The target is a protein from Acidaminobacter that contains a thiamine-binding protein domain, and the sequence used here may cover only one domain of it. Its binding site spans one face of a helix, the neighboring strands and the loops that join them.

Target sequence: MSSMGKAAGLVGAQVIFTPVQTSDVEAAVESALKVIHEFPLSIETNAMATLIRGDLETILDMVSALYKAMDSQGVFTLDIRLSNTCGI

The starting design is a helical minibinder of 92 residues: SEFRERMREIRRRMEEAGGRDAEAFLREMLDIAEEFLPDEPEILRELRAAYRETLSAARRARSDRARYLLILRFYTAVYRAFLIVRERRAAQ

The binder lays its fourth helix across the target's Thr18, Pro19, Val20 and Val25, out to the acidic Glu26 and Glu30. Its third helix meets the loop carrying Ala47 and Met48, and its first reaches Val20 and Glu26. All structures and outcomes here come from computer prediction, and none has been confirmed by experiment.

Each candidate makes a few changes to the template, the best design so far, and is compared with it. Changed residues are always the binder's, and the partners they touch are the target's.

The first candidate is R73H+Y79R. In the template, Arg73 rests against Ile16, and Tyr79 covers Val25 and Glu26. The candidate ranks far lower, and the model cannot place it reliably on the target. Putting a charge over Val25 may be costly, but either change could be responsible.

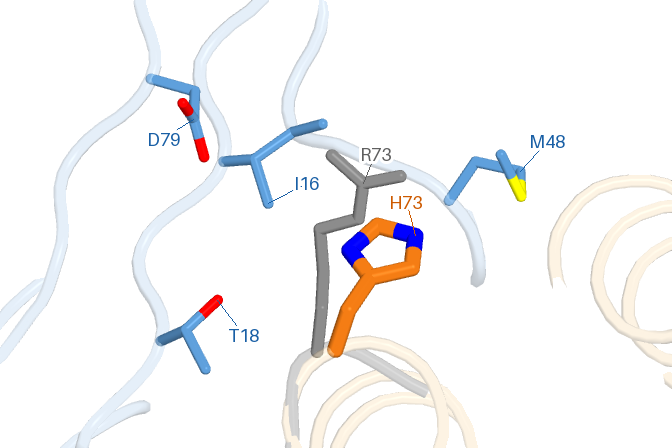
R73H near the target's Ile16, Thr18, Met48 and Asp79, with the old side chain in gray, the new one in orange and target residues in blue. In every panel, a dashed line is a polar contact in that particular model; the discussion ignores those that don't recur across predictions.

Y79K+I84V replaces the same tyrosine and trims Ile84, which lies against Thr45 and Asn46. This is a much poorer predicted binder. Lys79 keeps Val25 but loses Glu26, despite their opposite charges, and Val84 reaches only Thr45. Both positions cover less of the target, a likely source of the loss.

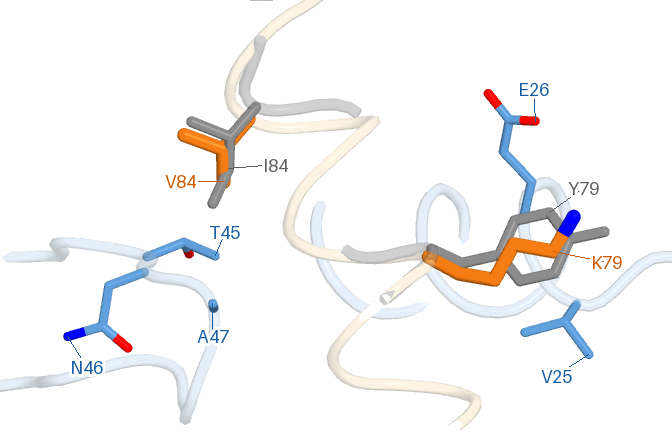
Y79K+I84V with the target's Val25, Glu26, Thr45, Asn46 and Ala47.

A50Q+R73L alters Ala50, which sits against Met48, and Arg73, beside Ile16. By the model, the result is far less likely to bind, and no dependable arrangement emerges. Glutamine may be too large for the space by Met48, while leucine removes a positive charge near the target's Asp79.

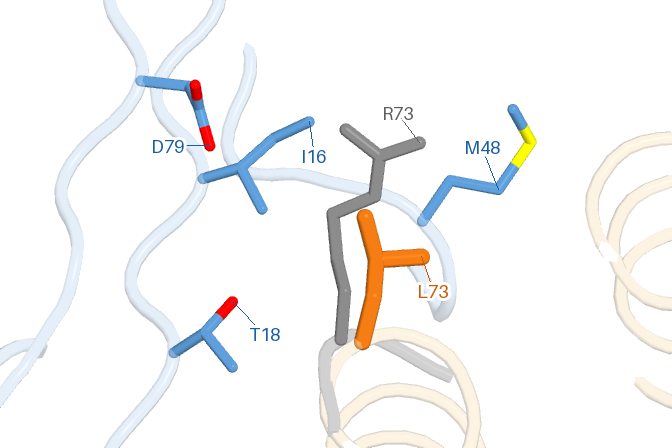
R73L with the target's Ile16, Thr18, Met48 and Asp79.

Two alanines change in A50Y+A77E: Ala50 at Met48, and Ala77, which just grazes Ala47. The candidate falls far below the template and has no convincing placement. Alanine lets a helix approach its partner closely, so larger side chains here could hold the binder off the loop.

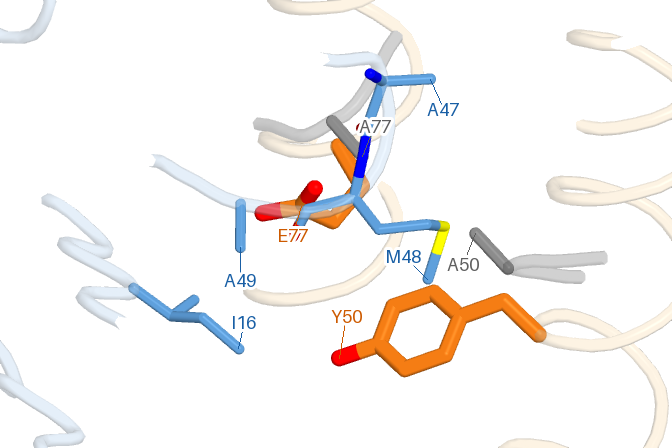
A50Y+A77E with the target's Ile16, Ala47, Met48 and Ala49.

In R11L+L72S+Y79M, the outgoing Arg11 hydrogen-bonds to the backbone of Val20, Leu72 leans on Val20, and Tyr79 spans Val25 and Glu26. The modelled interaction is about as strong as before, and the template stays. Leu11 settles against Ser23 and Val25, Ser72 makes only light contact, and the binder's Tyr68 gains a hydrogen bond to the Gln21 backbone. Met79 keeps both of the tyrosine's partners, suggesting that a large uncharged side chain can serve without a ring.

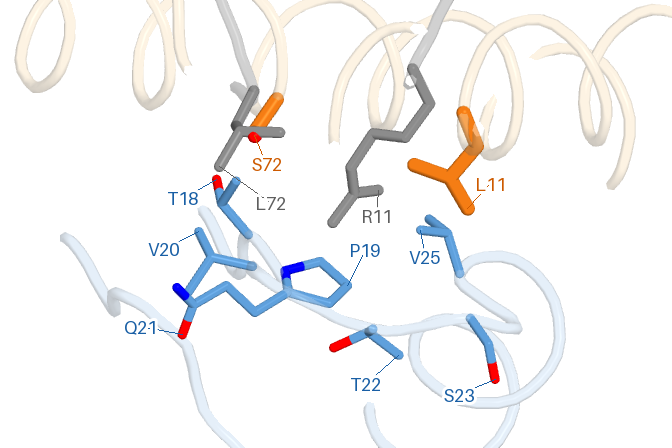
R11L+L72S with the target's stretch from Thr18 to Ser23, and Val25.

A81I+R86A enlarges Ala81, in faint contact with Ala47, and removes Arg86, which forms salt bridges with Glu26 and Glu30. The modelled interaction gets much weaker. Ile81 meets Thr45 and Ala47, Ala86 has no lasting partner, and the binder shifts, with its Arg4 moving to Glu30 and Arg11 to Glu26. The added bulk, the lost charge pairing or both may drive that move.

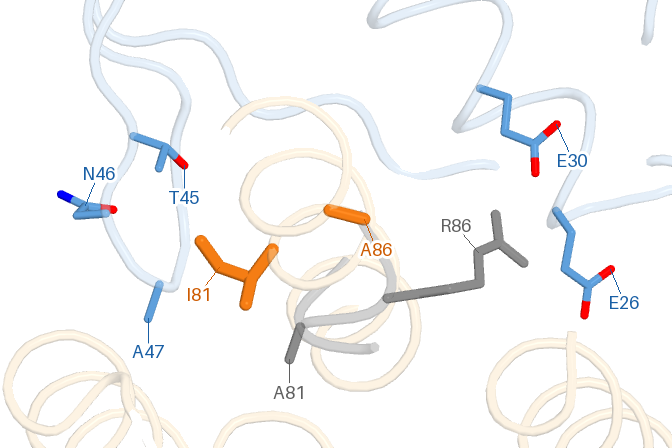
A81I+R86A with the target's Glu26, Glu30, Thr45, Asn46 and Ala47.

Next comes R4N+E46W. Arg4 pairs with Glu26, and Glu46 hydrogen-bonds to the Ala47 backbone. This candidate ranks lower. Asn4 no longer holds on to the target, while Trp46 lies against Asn46 and Met48. The new packing apparently does not repay the loss of the polar links.

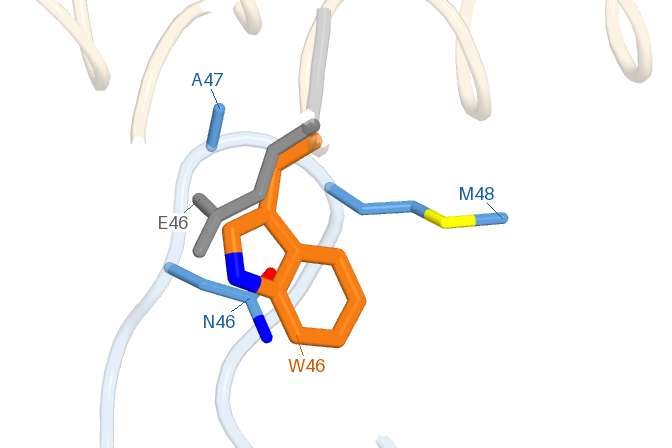
E46W with the target's Asn46, Ala47 and Met48.

E15N+A81G+L83I changes Glu15, which has no regular partner, Ala81, at the edge of Ala47, and Leu83, which touches Glu26, Val29 and Glu30. It is a better predicted binder and becomes the template. Asn15 remains free, Gly81 still skims Ala47, and Ile83 keeps Glu26 and Val29 but leaves Glu30. The binder's Leu69 also picks up Val20. These contacts do not clearly explain the gain, though glycine might allow a closer fit and dropping a negative charge may suit an acidic site.

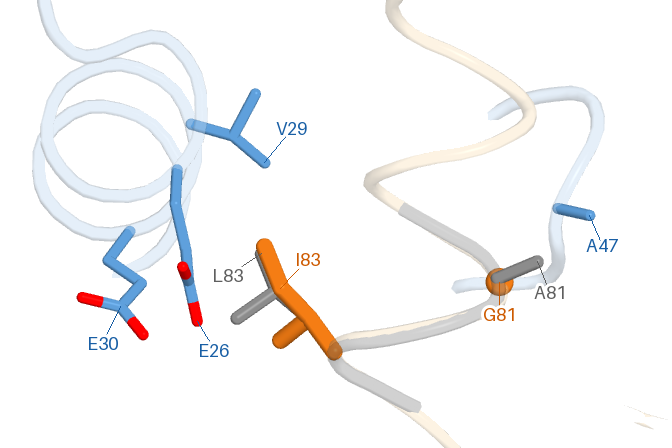
A81G+L83I with the target's Glu26, Val29, Glu30 and Ala47.

T76S+R80L+I84S runs along the fourth helix. Thr76 sits against Thr18 and Pro19, and Ile84 against Thr45 and Asn46. Between them, Arg80 hydrogen-bonds to the backbones of Phe17, Ala47 and Met48. The model finds this candidate far less likely to bind and cannot settle on a position for it. Leucine's side chain makes no hydrogen bonds and the serines offer little nonpolar surface, so all three changes could contribute.

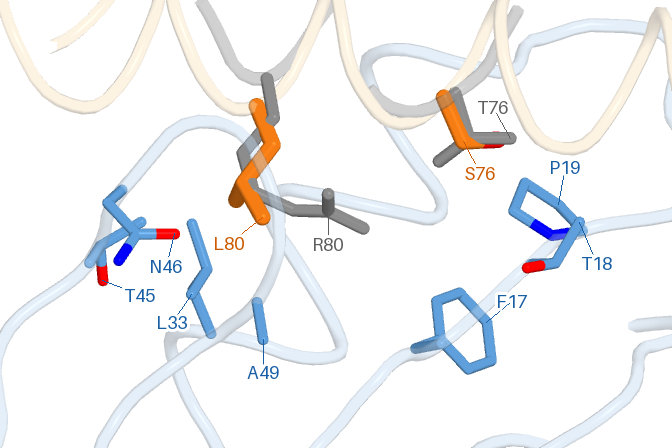
T76S+R80L with the target's Phe17, Thr18, Pro19, Leu33, Thr45, Asn46 and Ala49.

Y75Q+A77L+R80E takes in Tyr75 on Val25, Ala77 beside Ala47, and Arg80 with its backbone bonds. It ranks far lower. Gln75 hardly reaches Val25, Leu77 presses against Ala47 and Met48, and Glu80 touches only Val29. Arginine can donate hydrogen bonds to backbone carbonyls and glutamate cannot, which plausibly accounts for part of the drop.

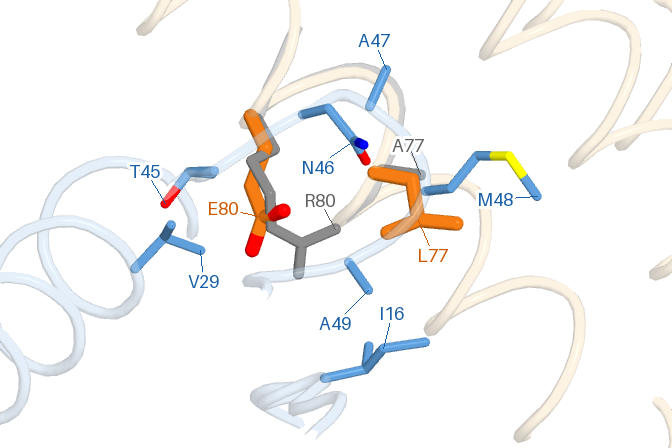
A77L+R80E with the target's Ile16, Val29 and the stretch from Thr45 to Ala49.

In Y68D+R73K, Tyr68 starts out brushing Val20, while Arg73 touches Ile16 and, in this template, forms a salt bridge with the target's Asp79. The ranking is essentially unchanged, so neither change is kept. Asp68 loses touch with the target, but Lys73 preserves both of the arginine's interactions. Unlike the earlier histidine and leucine, lysine is long and reliably positive, which may be why it is tolerated.

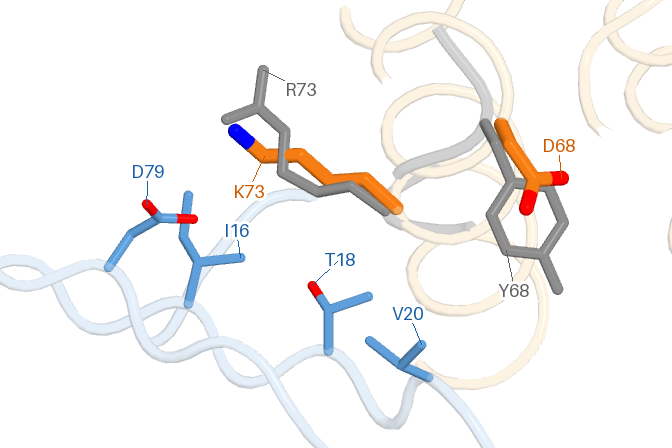
Y68D+R73K with the target's Ile16, Thr18, Val20 and Asp79.

T76S+R86W takes a methyl group from Thr76, over Thr18 and Pro19, and replaces Arg86, the partner of Glu26 and Glu30. The outcome is a far poorer predicted binder whose placement is uncertain. Tryptophan cannot form salt bridges and serine may leave a gap, but their effects cannot be separated.

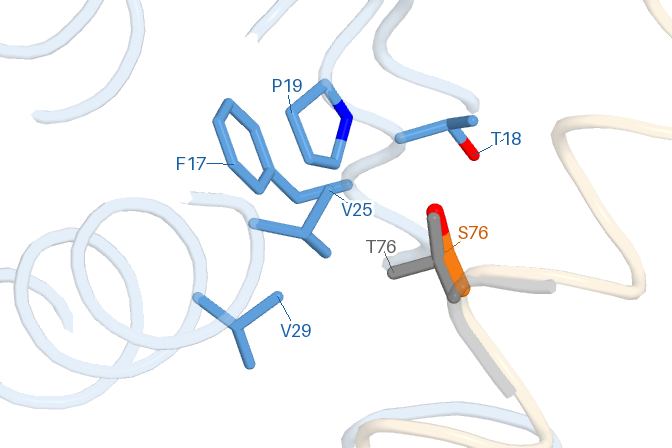
T76S with the target's Phe17, Thr18, Pro19, Val25 and Val29.

L69P+G81S swaps out Leu69, which rests on Val20, and Gly81, lightly touching Ala47. Here the modelled interaction weakens sharply. Pro69 has no stable contact, Ser81 stays just within reach of Ala47, and the binder's Arg80 loses its packing against that alanine. Proline tends to disrupt helices, and serine may crowd a close approach.

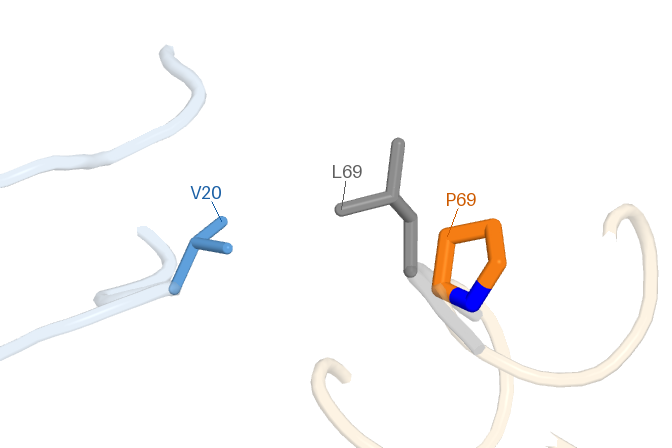
L69P with the target's Val20.

R4K+L47W+Y79K involves Arg4, paired with Glu26, Leu47, against Ala47, and Tyr79, over Val25 and Glu26. By the model, this version is less likely to bind. Lys4 fails to hold the salt bridge, Trp47 only grazes Ala47, and Lys79 again keeps Val25 alone. Positive charge by itself seems insufficient to engage Glu26, so reach and shape probably matter too.

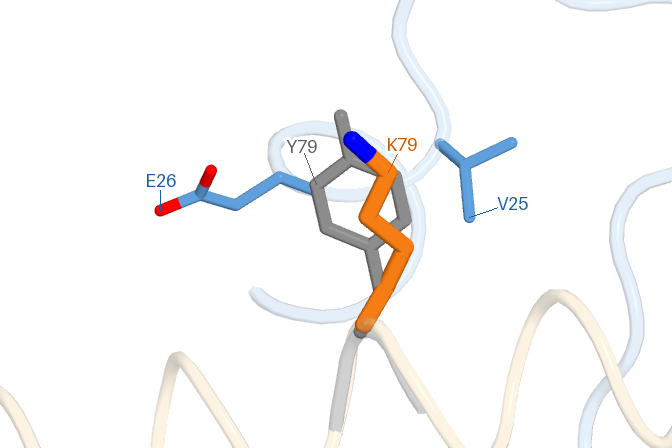
Y79K with the target's Val25 and Glu26.

T76Y+F82H changes Thr76, on Thr18 and Pro19, and Phe82, which lies against Glu26. The candidate ranks well below the template, a large loss. Tyr76 keeps the old partners, adds Val25 and Val29, and hydrogen-bonds to the Pro19 backbone. However, His82 loses Glu26, and the binder's Arg11 gives up its bond to Val20. The tyrosine may be too bulky for this spot despite its extra contacts, or the phenylalanine may be missed.

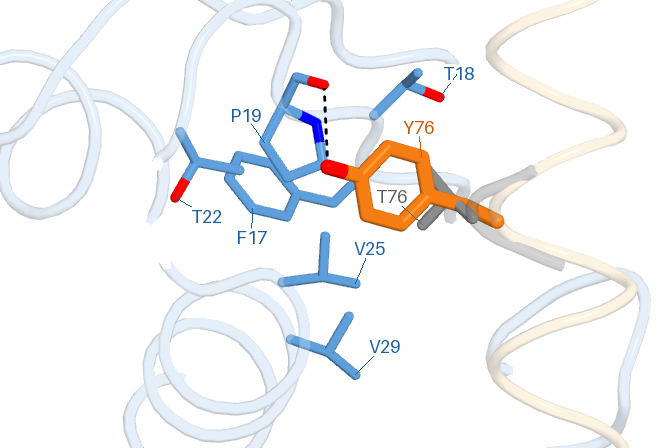
T76Y with the target's Phe17, Thr18, Pro19, Thr22, Val25 and Val29.

R4E+A77S reverses the charge of Arg4, opposite Glu26, and adds a hydroxyl to Ala77, next to Ala47. It is a poorer predicted binder. Ser77 gains a hydrogen bond to the Ala47 backbone, but Glu4 now sits close to Glu26. Repulsion in place of a salt bridge probably outweighs the new bond.

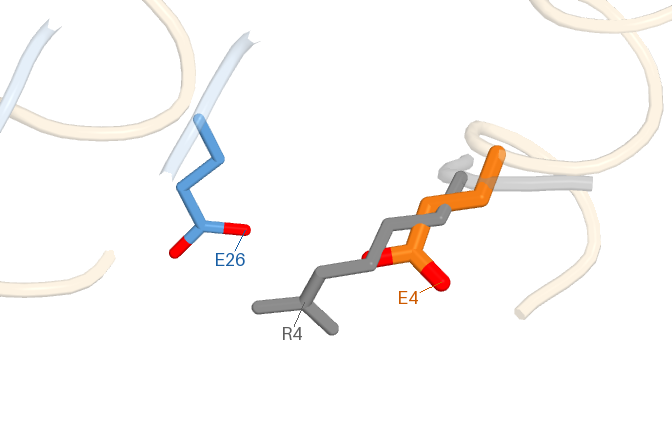
R4E with the target's Glu26.

Y68V+F82H+I84T shrinks Tyr68, at the fringe of Val20, Phe82, on Glu26, and Ile84, on Thr45 and Asn46. The modelled interaction is far weaker. Val68 has no consistent partner, and His82 and Thr84 retain only glancing contacts. Since the ring at position 68 was removed earlier with little net effect, the thinner packing at 82 and 84 is the likelier cause.

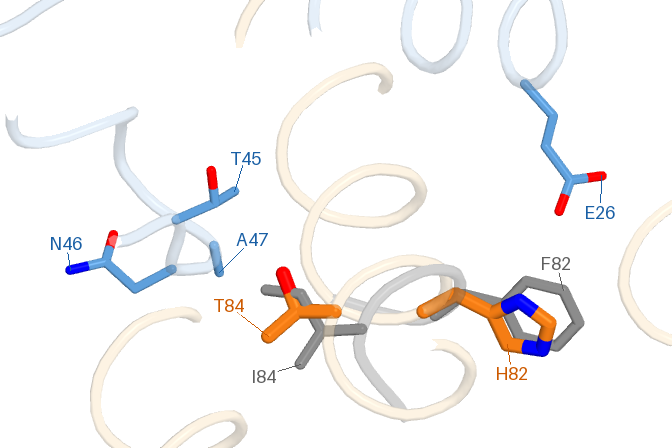
F82H+I84T with the target's Glu26, Thr45, Asn46 and Ala47.

T54F+L72N replaces Thr54, which makes no lasting contact, and Leu72, which leans on Val20. This candidate ranks higher and takes over as the template. Phe54 just reaches Met48, and Asn72 stays against Val20. The binder's Arg11 trades its backbone hydrogen bond with Val20 for bonds with Pro19 and Thr22, and Asn15 bonds to the Gln21 backbone, while Arg73 lets go of Ile16 and Asp79. The gain may come from this firmer polar grip on the loop, though neither change can be credited alone.

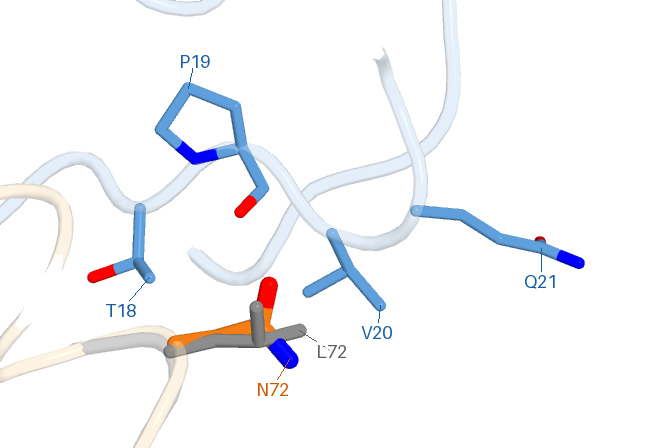
L72N with the target's Thr18, Pro19, Val20 and Gln21.

That design is the best overall, carrying E15N+T54F+L72N+A81G+L83I. It is a far better predicted binder than the starting design, and the model is confident in its interface.

Final sequence: SEFRERMREIRRRMNEAGGRDAEAFLREMLDIAEEFLPDEPEILRELRAAYREFLSAARRARSDRARYLLINRFYTAVYRGFIIVRERRAAQ

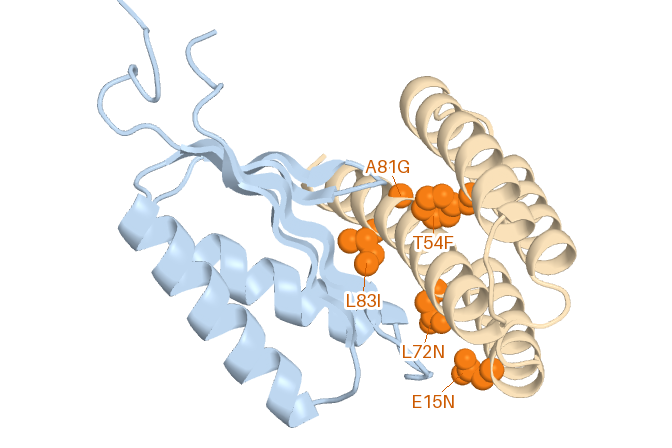
The final complex, with the target in pale blue, the binder in pale orange and the side chains that differ from the start as orange spheres.

Because changes always came in groups, the lessons for single positions are inferences. The predictions favor a binder whose fourth helix carries the interface: threonine at 76 over the target's Thr18 and Pro19, a large uncharged residue at 79 over Val25 and Glu26, and arginine at 80 to bond with the backbone. Hydrophobic side chains at 75, 82, 83 and 84 complete that face, and arginines at 4 and 86 match the acidic Glu26 and Glu30.

Around the target's loop from Val20 to Thr22, the model favors backbone hydrogen bonds from the binder's Arg11 and Asn15 and accepts a polar residue at 72. Position 73 appears to suit arginine or lysine, even though its salt bridge is dispensable. Near the target's Ala47 and Met48, the best-ranked designs keep alanine at 50 and 77 and glycine at 81. The predictions argue against bulk at those close approaches, a positive charge at 79, a negative one at 4 or 80, a smaller side chain at 84, and proline within the fourth helix.